# Mutating an antibody Fv against a STAS/SEC14 domain-containing protein

The target was a bacterial STAS/SEC14 domain-containing protein: MDRVKYLNHKGREILVQDLTDSKNIDENIAVFDRTQGIIAGRPEKSVLLLTVLVNTHYSPQAVDRLKRFSVEVTPHIKASAAVGITGIKKVVYQTLSALIGRKIHLFDSIDRALDWLAEQE

The starting Fv, numbered sequentially along each chain: VH: QVQLPESGPRLVKPSETLSLTCSVSGESITARPGLNTWIRQHPGKGLEWIGNINNDGDTDYSPSLKTRLTISIDTSKNQFYLRLNSATAADTAVYYCARLFVTLGLNSEHLTFKAVWGQGTTVTVSS VL: DIVMTQSPLSLPVTPGEPASISCRSSQSPVDYDDSSDVDWYLQKPGQSPQLLIYLISNRFSGVPDRFSGSGSGTYFTLKISRVEAEDVGVYYCMQENTTFDTFGQGTKVEIK

A model of the two together, with the target as the first chain:
């Protein structure tokens, strides 16, 4: 299963890290590790990132890895969006956005997130 | 210590707007993002979720109340608000506000959820 | 709309014994094309609600380890391994998806 891939949407290259139905913390960490490795090779402010968190295993340790991921990749991010964030998890993402100094935009559908990302300059 | 007193009129006439304020004391909501929630409990009944708002003003509303409901926030006053238009007797309830936030440590991840509740305020909709 | 159905609605318990409450969603997250999680709340007599379990199985800060949550799909369970007198009150499950939350009808736990 390839959880990290590029997707072309309306002429824009979007990096997708897809944690849909992730079963455990090890899967979550491996996805963040791989995505971070790909982003590290990209130019400053060049990456459009989508994170999909539909039916994703939650753990405090995965949130810590997400925090470190988000801090590390920030210089390379042009825009980022997340999908599948339920009510209480929204607090985590809003707090994370404040910590890293950029907003991770939350959407309730993949299509709307992709459309929004494709419009970012 | 963080507290969330609810305030507003205890008696509302049918067809008027039910308006409540949740005042956050003991911390600045500007300094820490959170999810600010309204919940109600009808007499002798269970809990009903109304909606929430974050510091950016993004809202989620109960589908059954959405057409009459406005939740708003004023971070400079450390307050968030509930407005429910066209009140009826079915809106008679105890109204609770709540604030959910997280703490994140820079050196270790012990993400800790914190929740603070108001004491609840009874609103009666009656002629 | 999603309906959360709790069972039982009334649960008389003896201190020291285990207790279990179930909660069933009328719709699966897969069928709803949305993400869904379940939280558990307790409202003790005369008090505001408090969060016990978030995101299916995580204990909220300060909640004793005798409380545990589990479940997947449309079926979720809260267990108390050894009930104490302070555990009396009404327990609610609540589903949360990306746009709204829904409480179950509540389970009243009381000492018999």
């Amino acid at each position: 299963m390839d959880r990290v891939k590029y997707l072309n949407h309306k002429g824009r290259e979007i990096l997708v890290q897809d944690l849909t139905d992730s079963k455990n913390i090890d899967e979550n960490i491996a996805v963040f590790d791989r995505t971070q490795g790909i982003i590290a090779g990209r130019p400053e402010k060049s990456v459009l990132l989508l994170t999909v968190l539909v039916n994703t295993h939650y753990s405090p340790q995965a949130v810590d890895r997400l925090k470190r991921f988000s801090v590390e990749v920030t210089p390379h991010i042009k825009a980022s969006a997340a999908v599948g964030i339920t009510g209480i998890k929204k607090v985590v993402y809003q707090t994370l956005s404040a910590l890293i100094g950029r907003k991770i935009h939350l959407f309730d559908s993949i299509d709307r997130a992709l459309d929004w990302l494709a419009e970012q300059e | 210590q963080v507290q969330l007193p609810e305030s507003g009129p205890r008696l509302v006439k049918p067809s008027e707007t039910l308006s409540l304020t949740c005042s956050v004391s003991g911390e600045s909501i500007t300094a820490r993002p959170g999810l600010n929630t309204w919940i109600r409990q009808h007499p002798g009944k269970g809990l009903e979720w109304i909606g929430n708002i974050n510091n950016d003003g993004d809202t989620d509303y109960s589908p059954s109340l959405k057409t009459r409901l406005t939740i708003s926030i004023d971070t400079s006053k450390n307050q968030f608000y509930l407005r429910l238009n066209s009140a009826t007797a079915a809106d008679t309830a105890v109204y609770y506000c709540a604030r959910l936030f997280v703490t994140l440590g820079l050196n270790s991840e012990h993400l800790t959820f914190k929740a603070v509740w108001g004491q609840g305020t009874t609103v009666t909709v009656s002629s | 709309d999603i309906v959360m159905t709790q069972s039982p609605l009334s649960l008389p318990v003896t201190p020291g014994e285990p207790a279990s409450i179930s909660c069933r969603s009328s719709q699966s997250p897969v069928d709803y094309d949305d993400s869904s999680d379940v939280d558990w709340y307790l409202q003790k007599p005369g008090q505001s609600p408090q969060l016990l379990i978030y995101l299916i199985s995580n204990r909220f800060s300060g909640v004793p380890d005798r409380f545990s949550g589990s479940g997947s799909g449309t079926y979720f369970t809260l267990k108390i391994s050894r009930v104490e007198a302070e555990d009396v009150g009404v327990y609610y499950c609540m589903q949360e998806n990306t746009t709204f939350d829904t409480f179950g009808q509540g389970t009243k736990v009381e000492i018999k």

All structures and binding effects described here were computed, and none was measured.

## CDR-H3 and the surrounding loops

The first trial, heavy F101H/G105Y/S108F, was predicted to be neutral, so the starting design remained the template (the best design so far). Heavy Tyr105 kept the glycine's backbone hydrogen bond to target Lys67, heavy Phe108 added another, and heavy His101 stayed peripheral. Backbone bonds need no aromatic ring, and packing lost at heavy Pro33 and Leu111 may have offset any gain.

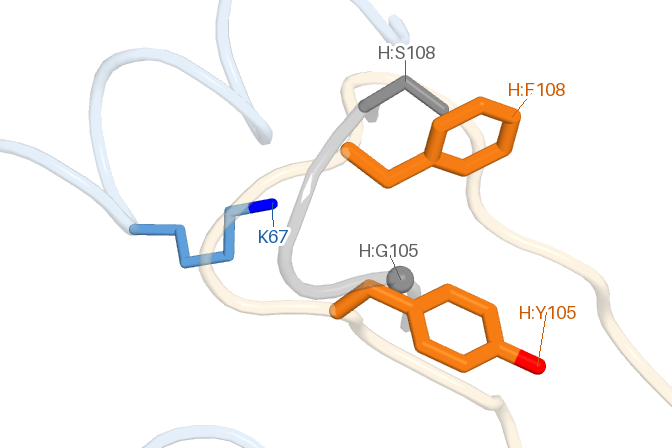
Heavy S108F and G105Y near target Lys67, with old side chains in gray, new ones in orange and target residues in blue. In every panel, a dashed line is a polar contact in that particular model; the text goes by what most predictions agree on, which may be fewer bonds.

Heavy L35N with light L55Q was predicted to be strongly deleterious. Heavy Leu35 had rested on target Val91, which the asparagine only grazed. Light Gln55 still met target Tyr58 and Ile88 but no longer packed against Lys89. Both mutations put a polar amide against a largely nonpolar surface, a likely cost, though their shares could not be separated.

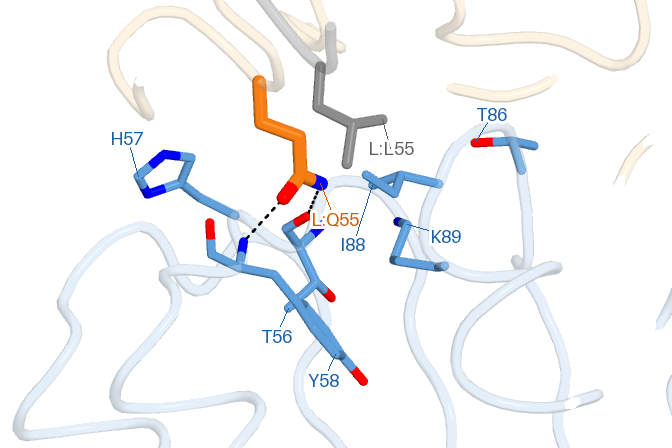
Light L55Q beside target Tyr58, Ile88 and Lys89.

Predicted binding was weaker for heavy L100R/L104A with light S35A. Heavy Arg100 gave up the leucine's packing against target Ile88 and Val91, heavy Ala104 fell short of target Thr95, and light Ala35 had no hydroxyl to bond with the backbone of target Asn55 and Gly84. The Fv also shifted, and new polar contacts from CDR-H2 apparently did not compensate.

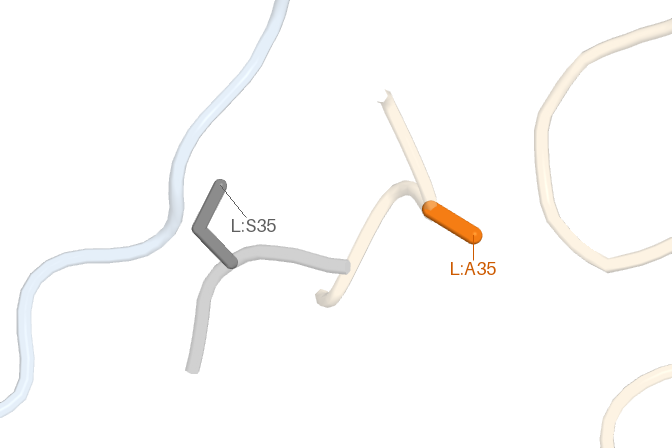
Light S35A, with the old binder laid onto the new pose and no target residue near enough to draw.

Heavy L100Y with light D39Y/T98N was disfavored by the calculation. Like arginine, heavy Tyr100 only brushed target Ile88 and Val91, suggesting that extra bulk could not replace the leucine's fit. Light Asn98 lost the threonine's contacts with target Gly84, Asp108 and Lys90, bonding through its backbone to target Thr86 instead. Light Tyr39 stayed marginal, and the binding pose moved.

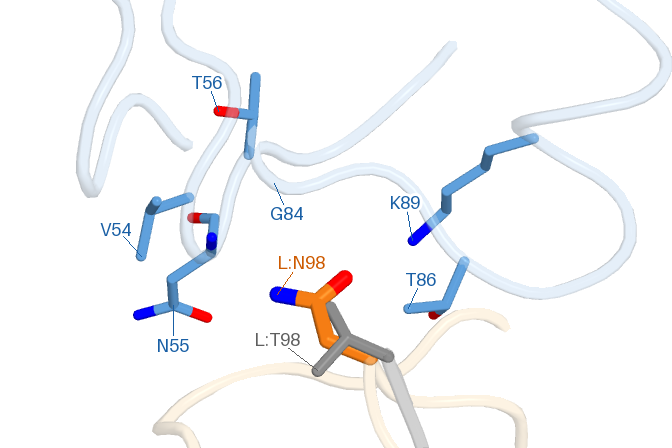
Light T98N near target Gly84 and Thr86, with the old binder laid onto the new pose.

Heavy D60E/L104M/F113P left predicted binding about the same. Heavy Glu60 preserved the salt bridge to target Lys90, and the flexible heavy Met104 reached beyond target Thr95 to Val92, Leu96 and Leu99. Heavy Pro113, however, lost the phenylalanine's packing against target Ile88 and Val92. Gain and loss may have cancelled, and none of these mutations was kept.

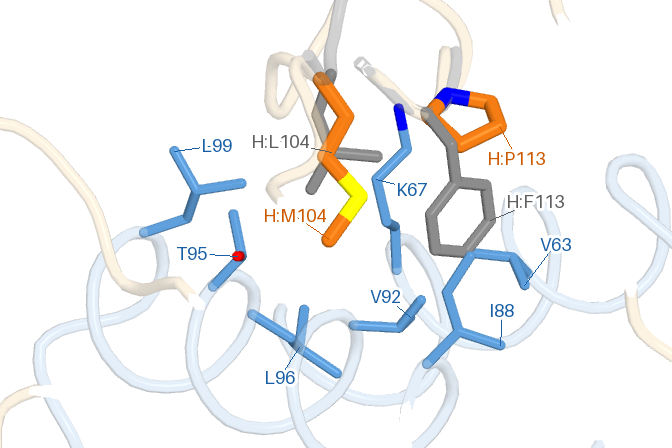
Heavy L104M and F113P with target Ile88, Val92, Thr95, Leu96 and Leu99.

The heavy G34A/L35F and light L55Y variant was predicted to bind more weakly. Heavy Ala34 changed little, while heavy Phe35 traded target Val91 for Gly87 and Ile88. Light Tyr55 gained a hydrogen bond to the backbone of target Thr56 but left Ile88, and light Tyr54 and Asn58 both came off target Tyr58. The larger rings may have disturbed a surface that the leucines already fitted.

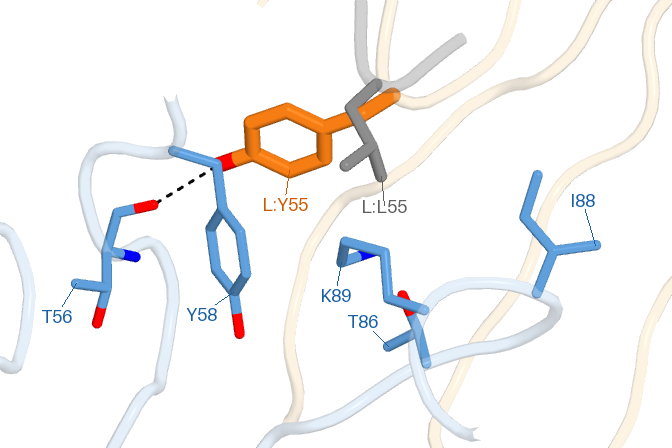
Light L55Y beside target Thr56, Tyr58, Ile88 and Lys89.

Heavy E109P with light P29S was predicted to be neutral and was not retained. Heavy Glu109 had only skimmed target Asp64, and the proline stayed similarly loose near target Asp64 and Lys67. Light position 29 made no lasting contact as either residue, so there was probably little to lose.

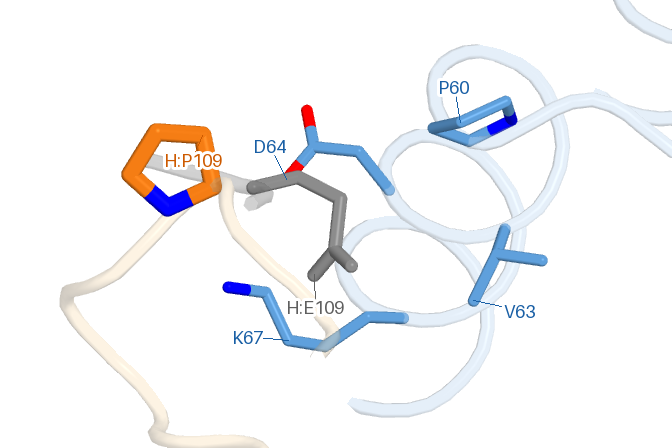
Heavy E109P near target Pro60, Asp64 and Lys67.

For heavy L106P with light S35E, predicted binding was weaker. Light Glu35 formed a salt bridge with target Lys23 and stayed on Asn55, but it approached the like-charged target Asp21 and lost the serine's bond to Gly84. Heavy Pro106 made no stable contact, and neighboring heavy Gly105 lost its bond to target Lys67. Either site could have been responsible.

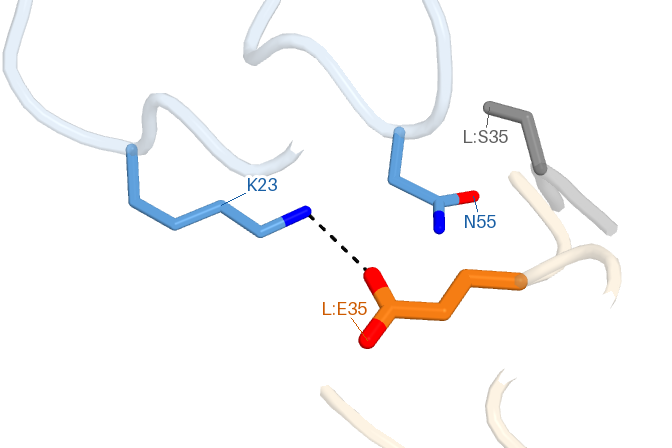
Light S35E with target Lys23 and Asn55, the old binder overlaid on the new pose.

## Around the target's Gly84 loop and Ile88 helix

Heavy L100I/V102A was predicted to be deleterious. Heavy Ile100 held target Ile88 but lost Val91. Heavy Val102 had covered target Val91, Val92 and Thr95, a patch the alanine scarcely reached. With the other contacts unchanged, poorer burial of this helix face was the likely cause, conservative as both mutations looked.

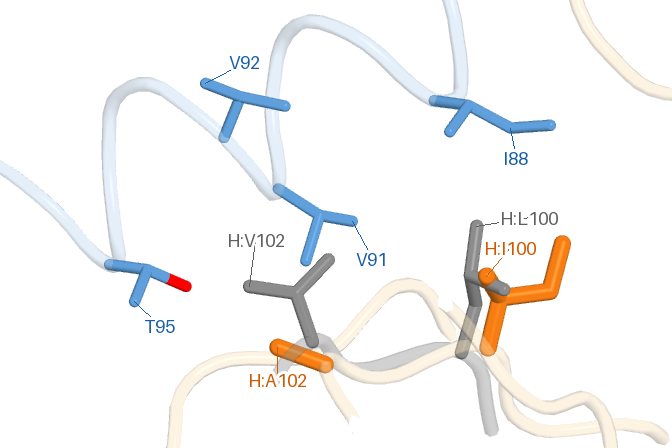
Heavy V102A and L100I facing target Ile88, Val91, Val92 and Thr95.

Heavy F101V/N107D with light T98E was disfavored by the calculation. Neither heavy position engaged the target much before or after. Light Glu98 kept the threonine's contacts and bonded to the backbone of target Gly84, while light Ser35 lost its own bond there. A carboxylate beside target Asp108 may have been unfavorable, but the contacts gave no clear explanation.

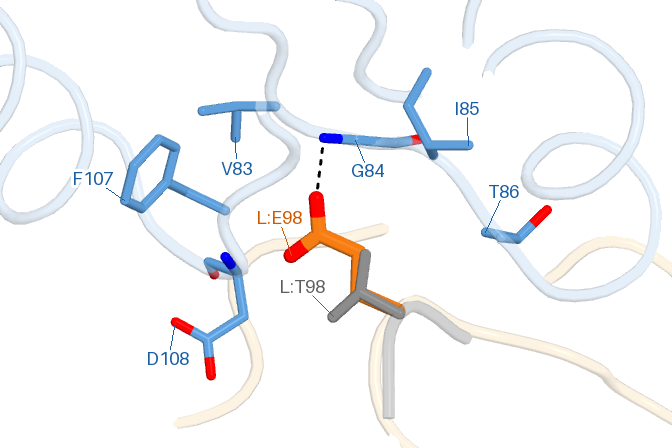
Light T98E near target Gly84, Ile85 and Asp108.

With heavy L35V/N54R, the Fv was predicted to bind more weakly. Heavy Val35 still lay against target Val91. Heavy Arg54 kept the asparagine's contact with target Gln94 and added packing against target Lys90, but this brought positive charges together. Repulsion plausibly outweighed the extra packing.

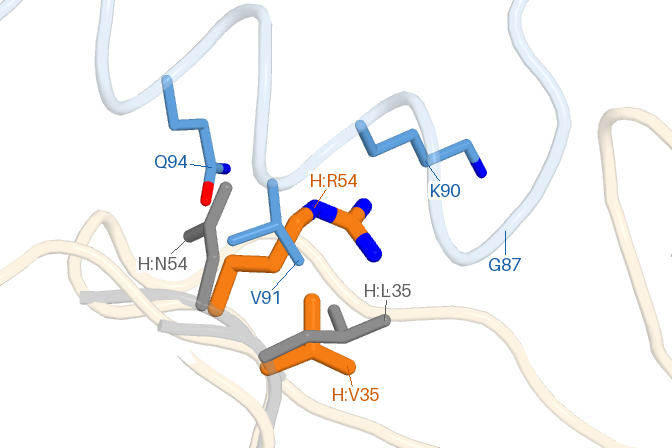
Heavy N54R and L35V beside target Lys90, Val91 and Gln94.

Light D34S/D39T was predicted to be deleterious. The aspartates had made only glancing contact with target Val54 and Ile88, respectively, yet the Fv moved when they were replaced. Despite some new packing, light Ser35 lost its hydrogen bonds to target Asn55 and Gly84, and light Asp37 its bond to target Thr86. One or both aspartates may have helped position CDR-L1.

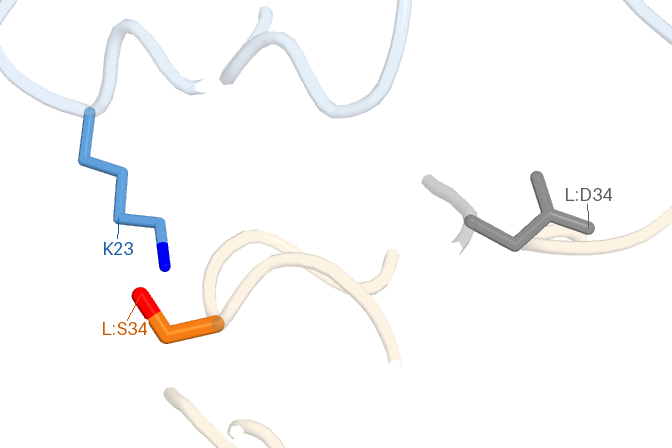
Light D34S near target Lys23, with the old binder superimposed on the new pose.

Heavy D58N/F101L/F113M weakened predicted binding. Heavy positions 58 and 101 had little or no contact either way. The clearest change was at heavy Met113, which kept target Ile88 but lost Val92. The phenylalanine ring had spanned both and was probably the better shape for that gap.

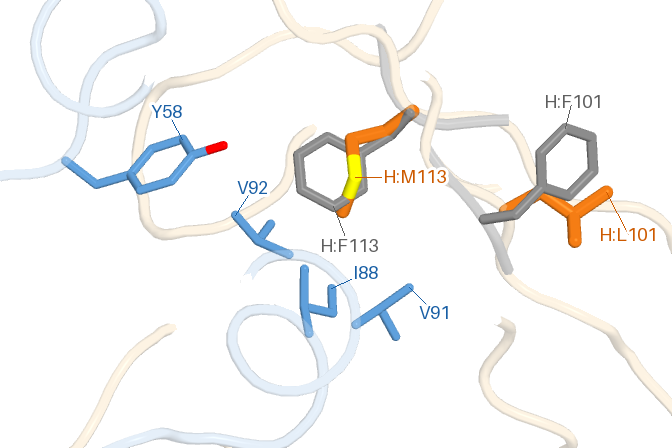
Heavy F113M and F101L with target Ile88, Val91 and Val92.

Heavy F101I/V102M/G105W came out neutral in the calculation, leaving the starting design as the template. Heavy Met102 held target Val92 but not Val91 or Thr95, heavy Trp105 lost the backbone bond to target Lys67, and heavy Ile101 stayed peripheral. The contacts did not explain why these losses were tolerated.

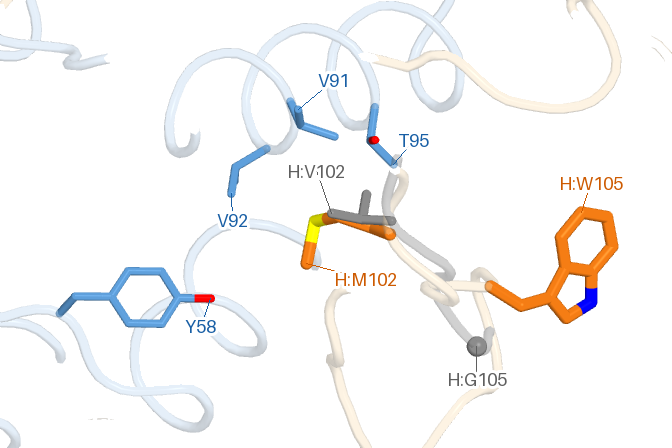
Heavy V102M and G105W with target Val91, Val92 and Thr95.

## CDR-L1 and the rim of the interface

Heavy E109P/L111V with light Y32R was predicted to be beneficial and became the template. Heavy Val111 kept target Val63 and exchanged Val92 for Pro60, while heavy Pro109 remained loosely engaged. Light Arg32 just reached target Val54, whereas the tyrosine had made no lasting contact. Nearby, light Asp33 gained packing against target Ser109 and Ile110, and light Thr98 against target Ile85, so the benefit may have been indirect. Heavy E109P had already appeared in a neutral trial, which hinted at the other mutations without isolating either.

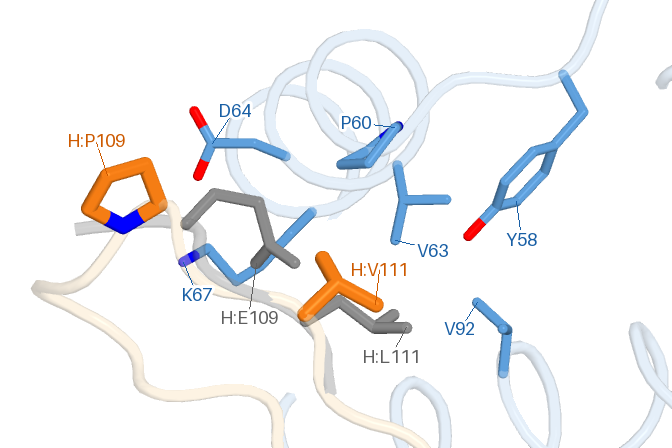
Heavy L111V and E109P near target Pro60, Val63, Asp64 and Val92.

On that template, heavy D58E with light S35N was predicted to bind more tightly, and both mutations were kept. Heavy Asp58 had by now formed a salt bridge with target Lys103, which the glutamate preserved. Light Asn35 retained the hydrogen bonds to the backbone of target Asn55 and Gly84, and its packing moved from Gly84 to Val54 and Asn55. A neutral amide seemed to suit these loops, offering hydrogen bonding that alanine lacked without glutamate's charge, although its effect was not separated from that of heavy D58E.

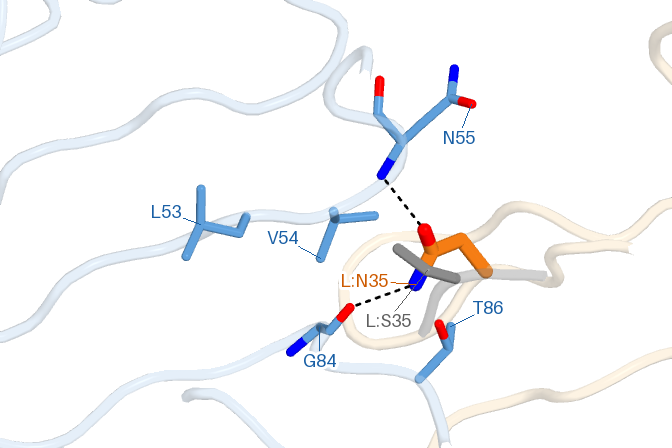
Light S35N among target Val54, Asn55 and Gly84.

## The whole interface

The best design overall carried heavy D58E/E109P/L111V and light Y32R/S35N. It was predicted to bind more tightly than the start, and its interface was modelled with confidence.

Its sequence: VH: QVQLPESGPRLVKPSETLSLTCSVSGESITARPGLNTWIRQHPGKGLEWIGNINNDGETDYSPSLKTRLTISIDTSKNQFYLRLNSATAADTAVYYCARLFVTLGLNSPHVTFKAVWGQGTTVTVSS VL: DIVMTQSPLSLPVTPGEPASISCRSSQSPVDRDDNSDVDWYLQKPGQSPQLLIYLISNRFSGVPDRFSGSGSGTYFTLKISRVEAEDVGVYYCMQENTTFDTFGQGTKVEIK

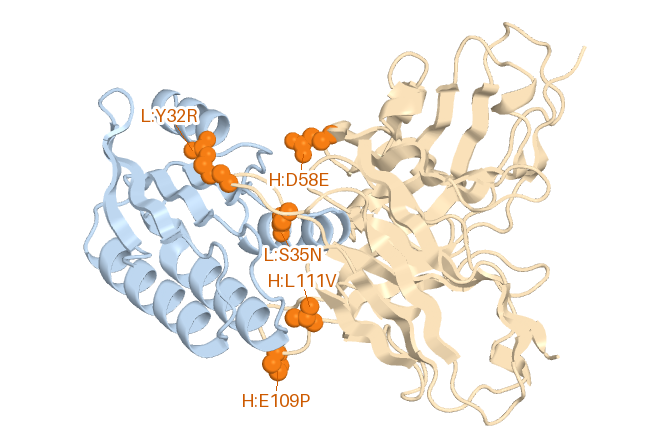
The final complex, with the target in pale blue, the binder in pale orange and side chains that differ from the start as orange spheres.

The predictions favored hydrophobic cover over target Ile88, Val91, Val92 and Thr95, supplied by aliphatic side chains at heavy Leu35, Leu100, Val102 and Leu104 and by the ring of heavy Phe113. Light Tyr54 and Leu55 extended that cover to target Tyr58.

Around this core, they favored matched polar groups: a small, neutral hydrogen bond donor at light 35 for the backbone of target Asn55 and Gly84, with light Asp37, Glu96 and Thr98 along the target stretch from Gly84 to Lys90. Acidic side chains at heavy 56, 58 and 60 paired with target Lys103 and Lys90, and in the final model light Arg32 paired with target Asp111.

Heavy positions 105, 108 and 109 appeared more forgiving. The calculation disfavored combinations that replaced the leucines at heavy 35, heavy 100 or light 55, even conservatively, as well as those that put like charges near target Lys90 or Asp21 or broke the hydrogen bonds between CDR-L1 and the target backbone.